# Fitting a nanobody to a NUDIX domain

The target is a NUDIX domain-containing protein from Propionibacteriales. The site considered here spans strands, loops and a little helix, and mixes charged, polar and hydrophobic side chains.

Target sequence: MTNPKERAVAITIDDGQLLVILRRKDGRSYAVLPGGGIEPGESPREAVVRELREETHLEGHIERELWTIRHQDRRAHYFLVSVERSRLVLGDPEASSQSSSNVYQPTWVDTARVDDINLQPEELRSRLRELL

The binder is a 120-residue nanobody (VHH), which begins without a reliably predicted placement on the target.

Starting sequence: QVQLQESGGGLVQAGGSLRLSCAASGSSISSYEMDWDRQAPGKQRELVATIFVIDTTLYADSVKGRFTISRDNAKNTVYLQMNSLKPEDTAVYYCNALSPSGPGVGESYWGQGTQVTVSS

Here is the predicted structure of the unmutated complex.
Amino acid sequence: MTNPKERAVAITIDDGQLLVILRRKDGRSYAVLPGGGIEPGESPREAVVRELREETHLEGHIERELWTIRHQDRRAHYFLVSVERSRLVLGDPEASSQSSSNVYQPTWVDTARVDDINLQPEELRSRLRELL
Amino acid sequence: QVQLQESGGGLVQAGGSLRLSCAASGSSISSYEMDWDRQAPGKQRELVATIFVIDTTLYADSVKGRFTISRDNAKNTVYLQMNSLKPEDTAVYYCNALSPSGPGVGESYWGQGTQVTVSS
């Protein structure tokens, strides 16, 4: 398989905080939600739980499917996900590729501060603001 | 543009502690991601610690549990508390400010560095 065109993304809110991954790549800082490509034979629901576990070691429970957003030539399926909060642990390969020019940092962000982290993609922001 | 000046380096015995300071002028550090990097002789500069705009922190594995980055926005100063120092921590330590968004995104501003030498 070359490049997946379908992604699954978790919106995880607990105690007024949103789970994000802070990124620095090639001098650019931004935030993304946990998520990734849907693998062959995998449903979007399975993908979002798998990606959340891989990137944060949290076990997610899907509350509902929210929406689908097109970004460039790919579609992203967004799910509202609940977790029992535990220590965030960055998984591989992200953990082993950490450097000053390639940073991954899972973190809980106060929903009042979401506008401070350059959340991507930009199309997500208005929909997320209405949900919060 | 922000200007950065490091201080607090010096010679210390293994197991000792130092606190580095990075005083900023020209802009408030509250809107920057702030790093401490280090460069030992003959080696590439490496990231030691980051404090993000939202105050979450990240550390290189080699310093976790021993070093703590913090900032005081009122004093416009970033700190690196270094405990349980080892000879391999010997390096020039640099403070860096990175603008995470808006005009100037991706621009880095570096201090001149402060030497830390840890003797065995």

Numbering runs sequentially along each chain rather than by an antibody scheme, and substitutions are always in the binder. Every structure and outcome here comes from computation, with no measurement to confirm it.

## E33->V and L98->E

Problem: E33 in CDR1 becomes valine and L98 in CDR3 becomes glutamate. Neither has dependable contacts beforehand. What does moving a negative charge between loops do?

Solution: The variant is superior by the score, and both substitutions are kept. V33 rests against target S29. E98 forms salt bridges with target R24 and R28 and hydrogen bonds with the side chain and backbone of target S29. The acid seems well placed between the arginines, though this variant cannot apportion the credit.

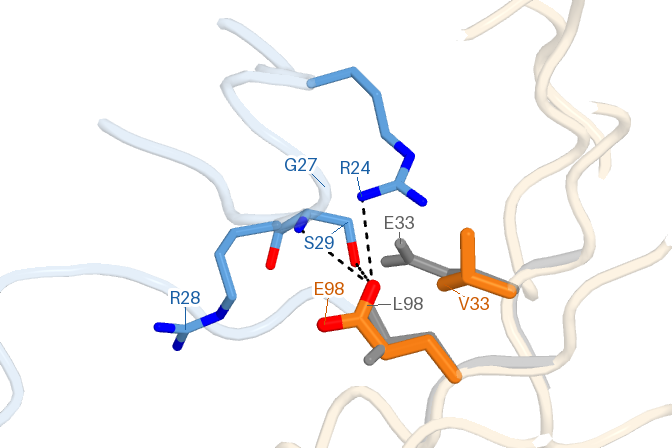
E33->V and L98->E near target R24, G27, R28 and S29, with the old binder laid onto the new pose, old side chains gray, new ones orange and target residues blue. These views use one predicted model apiece and draw its polar contacts as dashes; only those that persist from model to model count as bonds in the text.

## D35->Y

Problem: D35 in CDR1 forms a salt bridge with target R24. How does tyrosine fare there?

Solution: It is computed to be strongly unfavorable and is discarded. The binder no longer has a credible placement, probably because a bulky neutral ring cannot replace a compact charge pair.

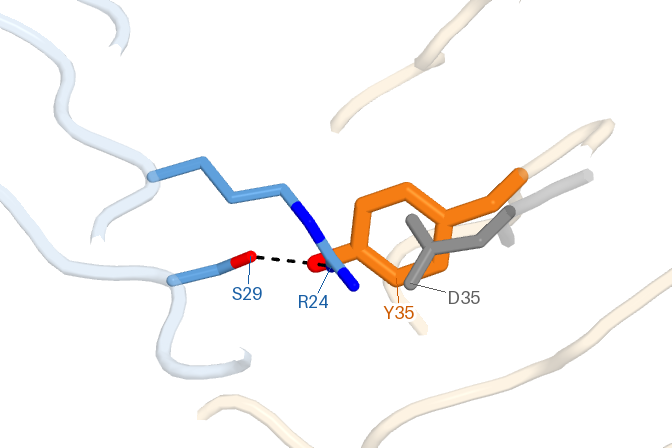
D35->Y beside target R24 and S29.

## V33->Y and D35->W

Problem: In CDR1, V33 touches target S29 and D35 pairs with target R24. What happens when both become aromatic?

Solution: This variant is far inferior by the score, and its pose is uncertain. Crowding and the lost charge are both plausible causes, so V33 and D35 stay.

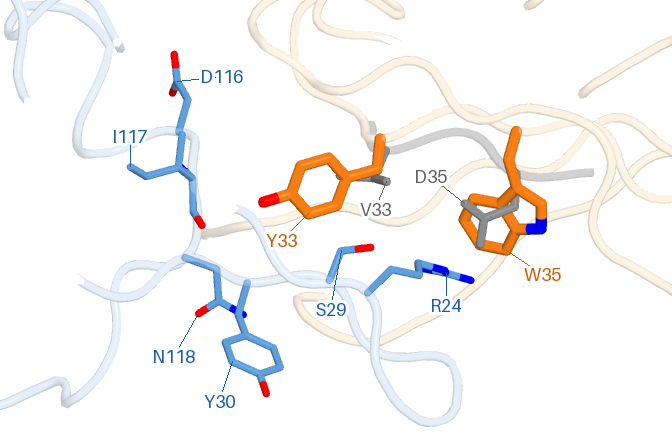
V33->Y and D35->W among target R24, S29, Y30 and D116 to N118.

## L58->A

Problem: L58 in CDR2 lies against target R24, V103 and Q105. What follows from trimming it to alanine?

Solution: The substitution is computed to be favorable and carries forward. A58 only grazes target V103 and Q105, but binder L47, F52 and I54 gain packing against target S100, R23 and L22, respectively. Binder V53 loses contacts with target R113 and D116. The smaller side chain may let its neighbors settle closer.

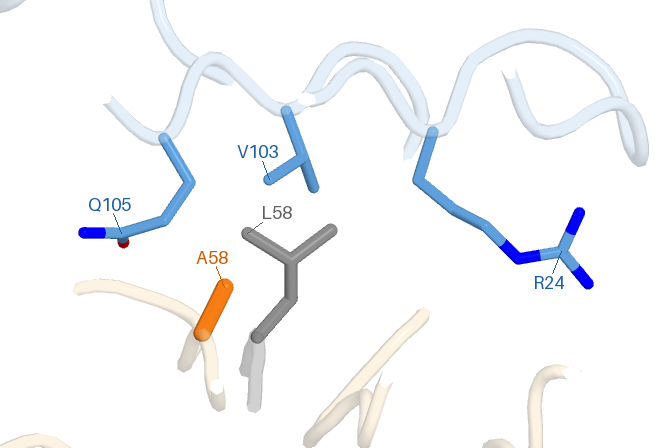
L58->A facing target R24, V103 and Q105.

## V105->P

Problem: V105 in CDR3 has no consistent contact with the target. Does a rigid proline matter here?

Solution: The score is essentially unchanged, and valine stays. P105 meets target R28, and binder V53 gains a backbone hydrogen bond to target R113. The backbone hydrogen bond to target N118 passes from binder P100 to G102, while binder T56 leaves target Q105. Gains and losses appear to cancel.

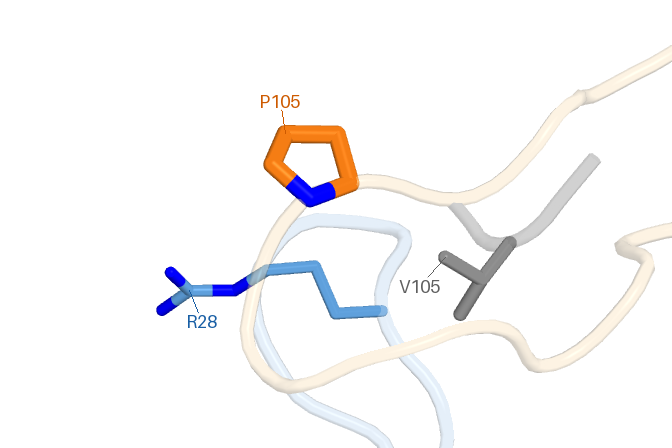
V105->P near target R28, with the old binder laid onto the new pose.

## S108->N

Problem: S108 in CDR3 also lacks a steady partner. What does asparagine change?

Solution: Superior by the score, this becomes the best design so far. N108 hydrogen bonds to target R24 and to the backbone of target G27, against which it also packs. The longer amide probably reaches partners that serine cannot, outweighing the loss of binder E98's salt bridge to target R24.

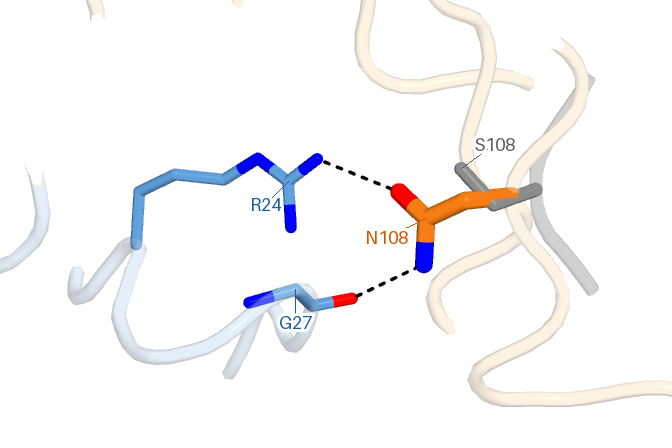
S108->N beside target R24 and G27.

## G106->L

Problem: G106 in CDR3 just brushes target G27 and R28. What comes of giving it a leucine side chain?

Solution: The computed effect is strongly unfavorable, so glycine remains. L106 contacts target R28, but the pose shifts: binder I54 leaves target L22, and binder P100 loses its backbone hydrogen bond to target N118. The loop may need glycine's small size or flexibility.

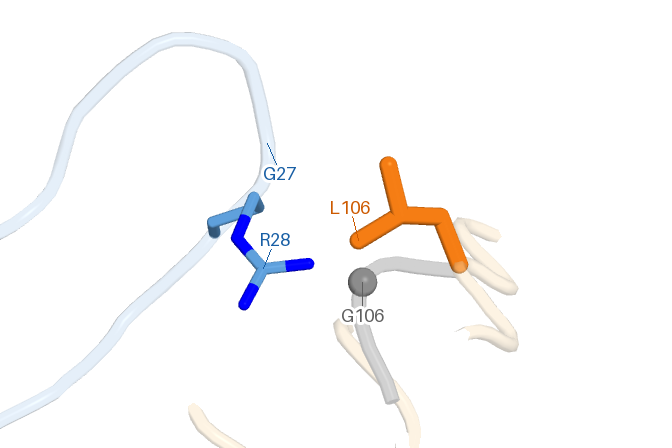
G106->L next to target G27 and R28.

## I29->V and T56->V

Problem: Binder I29 in CDR1 makes no lasting contact, while T56 in CDR2 touches target L22. How do two valines compare?

Solution: The variant is about level with the best design so far and is not adopted. Binder V29 still has no partner, and V56, similar in shape to threonine, still meets target L22. Binder L47, F52 and I54 lose some packing, at no evident cost.

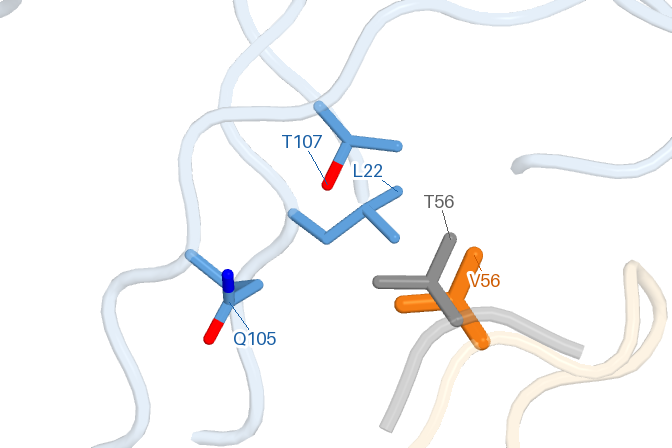
T56->V with target L22, Q105 and T107.

## T50->W and T56->Y

Problem: In CDR2, T50 sits against target R24 and T56 against target L22. What do large rings do at these positions?

Solution: By the score the pair is far inferior, and both threonines stay. W50 contacts target R24 and V103, while Y56 covers target L22, Q105 and T107 and hydrogen bonds to that glutamine. However, binder L47 loses its backbone hydrogen bond with target S100, and binder F52 leaves target R23 and R24. One or both rings likely displace existing contacts.

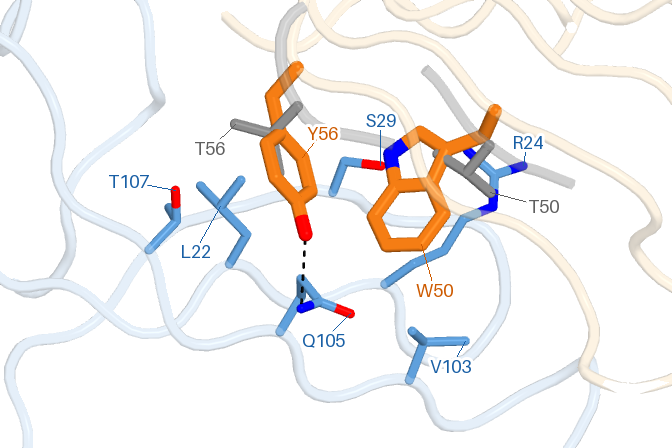
T50->W and T56->Y amid target L22, R24, S29, V103, Q105 and T107.

## D35->Y

Problem: With A58 and N108 now in the binder, D35 still pairs with target R24. How does tyrosine fare in this setting?

Solution: Again it is computed to be strongly unfavorable, leaves no trustworthy pose and is dropped. The added hydrogen bond from binder N108 to target R24 apparently cannot stand in for the aspartate.

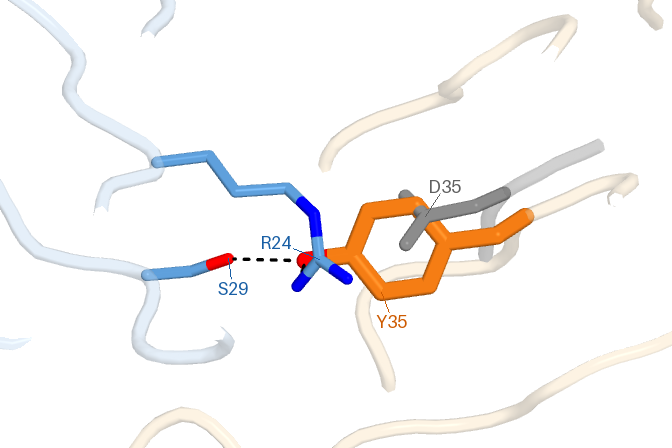
D35->Y near target R24 and S29.

## T56->I

Problem: T56 in CDR2 leans on target L22. What does the more hydrophobic isoleucine do?

Solution: It is inferior by the score and is set aside. I56 keeps the same contact, while binder L47 stops packing against target S100. That loss also occurs in the neutral variant containing V56, so the contacts do not explain the difference.

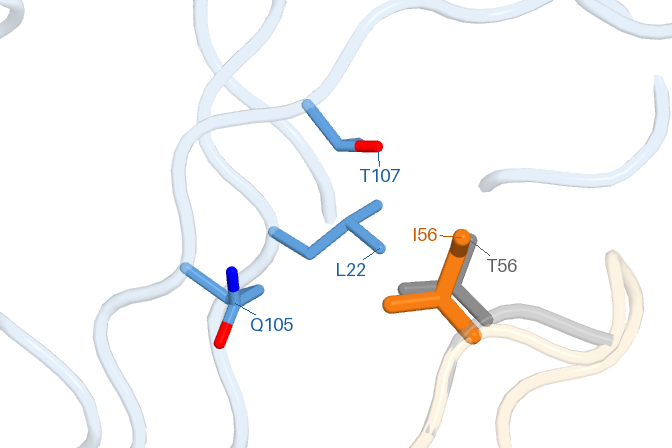
T56->I beside target L22, Q105 and T107.

## A58->Y and P100->T

Problem: A58 in CDR2 grazes target V103 and Q105, and P100 in CDR3 makes a backbone hydrogen bond to target N118. What if they become tyrosine and threonine?

Solution: The combination is computed to be unfavorable and is not kept. Y58 hydrogen bonds to the backbone of target S99 and touches target S100 and V103. T100 meets target S29 and hydrogen bonds to the backbones of target D116 and N118. These gains may not repay the loss of binder L47's backbone bond with target S100 and binder F52's packing against target R23 and R24.

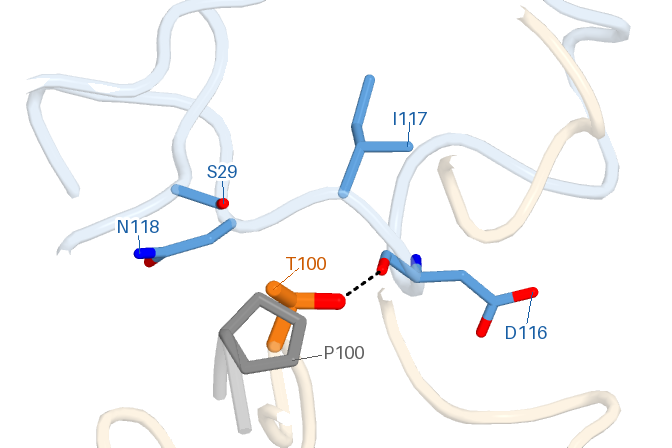
P100->T among target S29, D116, I117 and N118.

## P100->T

Problem: What happens when binder P100, backbone-bonded to target N118, becomes threonine on its own?

Solution: The result is far inferior by the score, so proline stays. T100 touches target S29 and bonds to the backbone of target D116, but no longer to target N118. Proline's rigidity may hold CDR3 in a useful shape. The milder result with Y58 suggests that tyrosine partly compensates in that pair.

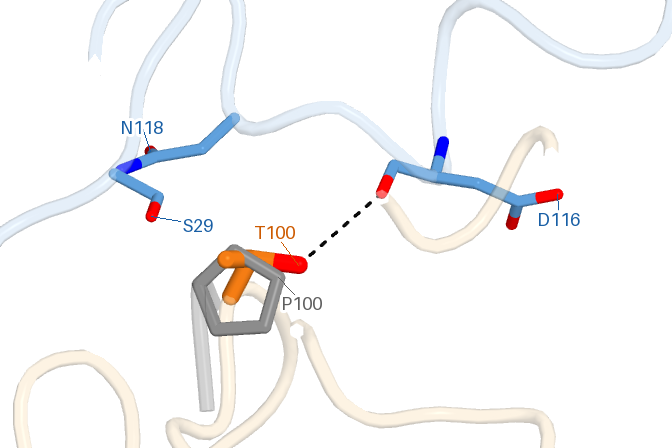
P100->T with target S29, D116 and N118.

## T56->S and N96->E

Problem: T56 in CDR2 contacts target L22, and N96 in CDR3 hydrogen bonds to target R24. How do serine and glutamate compare?

Solution: Together they are computed to be strongly unfavorable, and neither is retained. S56 trades target L22 for a hydrogen bond to target T107. Binder E96 and E98 both form salt bridges with target R24, which loses its bond to binder N108. Crowded negative charge or lost packing could be responsible.

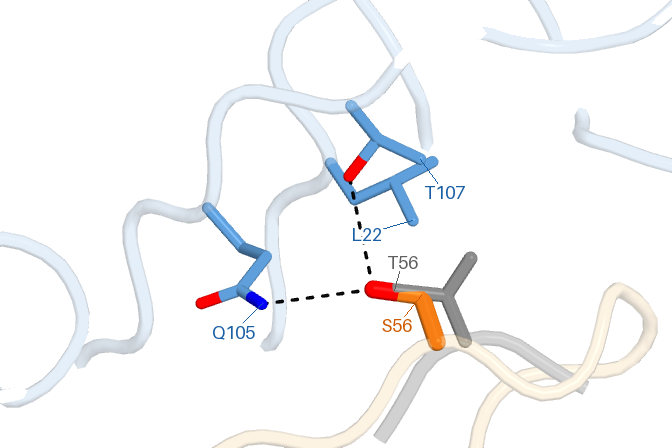
T56->S near target L22, Q105 and T107.

## E98->G

Problem: E98 in CDR3 lies along target R24 and R28 and hydrogen bonds to target S29. What does removing its side chain do?

Solution: Glycine is inferior by the score, and glutamate remains. G98 scarcely reaches target R24, and binder P100 loses its backbone bond to target N118. Glutamate seems to contribute through packing and hydrogen bonds even without a salt bridge.

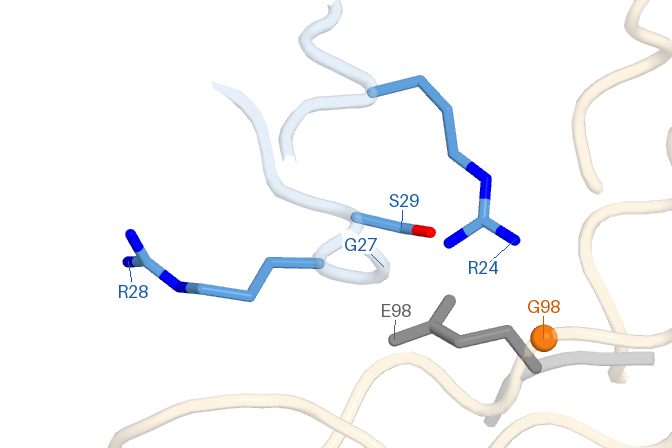
E98->G facing target R24, G27, R28 and S29.

## V33->K

Problem: V33 in CDR1 rests against target S29. How does lysine fare there?

Solution: It is computed to be strongly unfavorable, with no dependable pose, and valine stays. A long, positive side chain probably fits poorly near target R24 and R28.

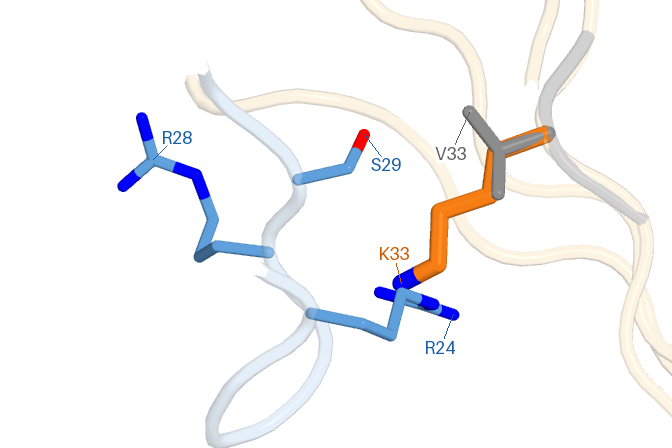
V33->K near target R24, R28 and S29, with the variant laid onto the earlier design's pose.

## The final design and what the target wants

The best design overall carries E33->V, L58->A, L98->E and S108->N. It is far superior to the start by the score, and its interface is predicted with moderate confidence.

Final sequence: QVQLQESGGGLVQAGGSLRLSCAASGSSISSYVMDWDRQAPGKQRELVATIFVIDTTAYADSVKGRFTISRDNAKNTVYLQMNSLKPEDTAVYYCNAESPSGPGVGENYWGQGTQVTVSS

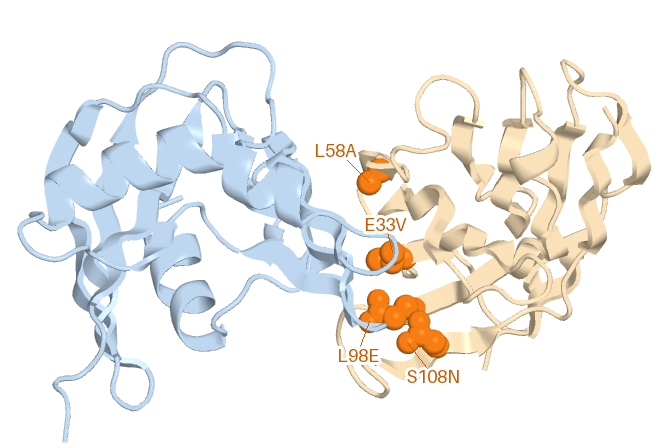
The final complex, with the target pale blue, the binder pale orange and side chains that differ from the start as orange spheres.

The predictions favor surrounding target R24 with a short acid at binder position 35 and neutral amides at 96 and 108. Beside target S29, they favor a compact valine at binder position 33 and a hydrogen-bonding glutamate at 98. Binder F52, I54 and T56 cover the patch around target L22, while the backbones of binder L47, V53 and P100 hydrogen bond to target S100, R113 and N118, respectively.

They also favor keeping the binder small at 58, with proline at 100 and glycine at 106. They argue against aromatics at 35, lysine at 33, isoleucine at 56 and paired large rings at 50 and 56. Above all, avoid buying new contacts at the expense of CDR2 packing and the backbone hydrogen bonds together.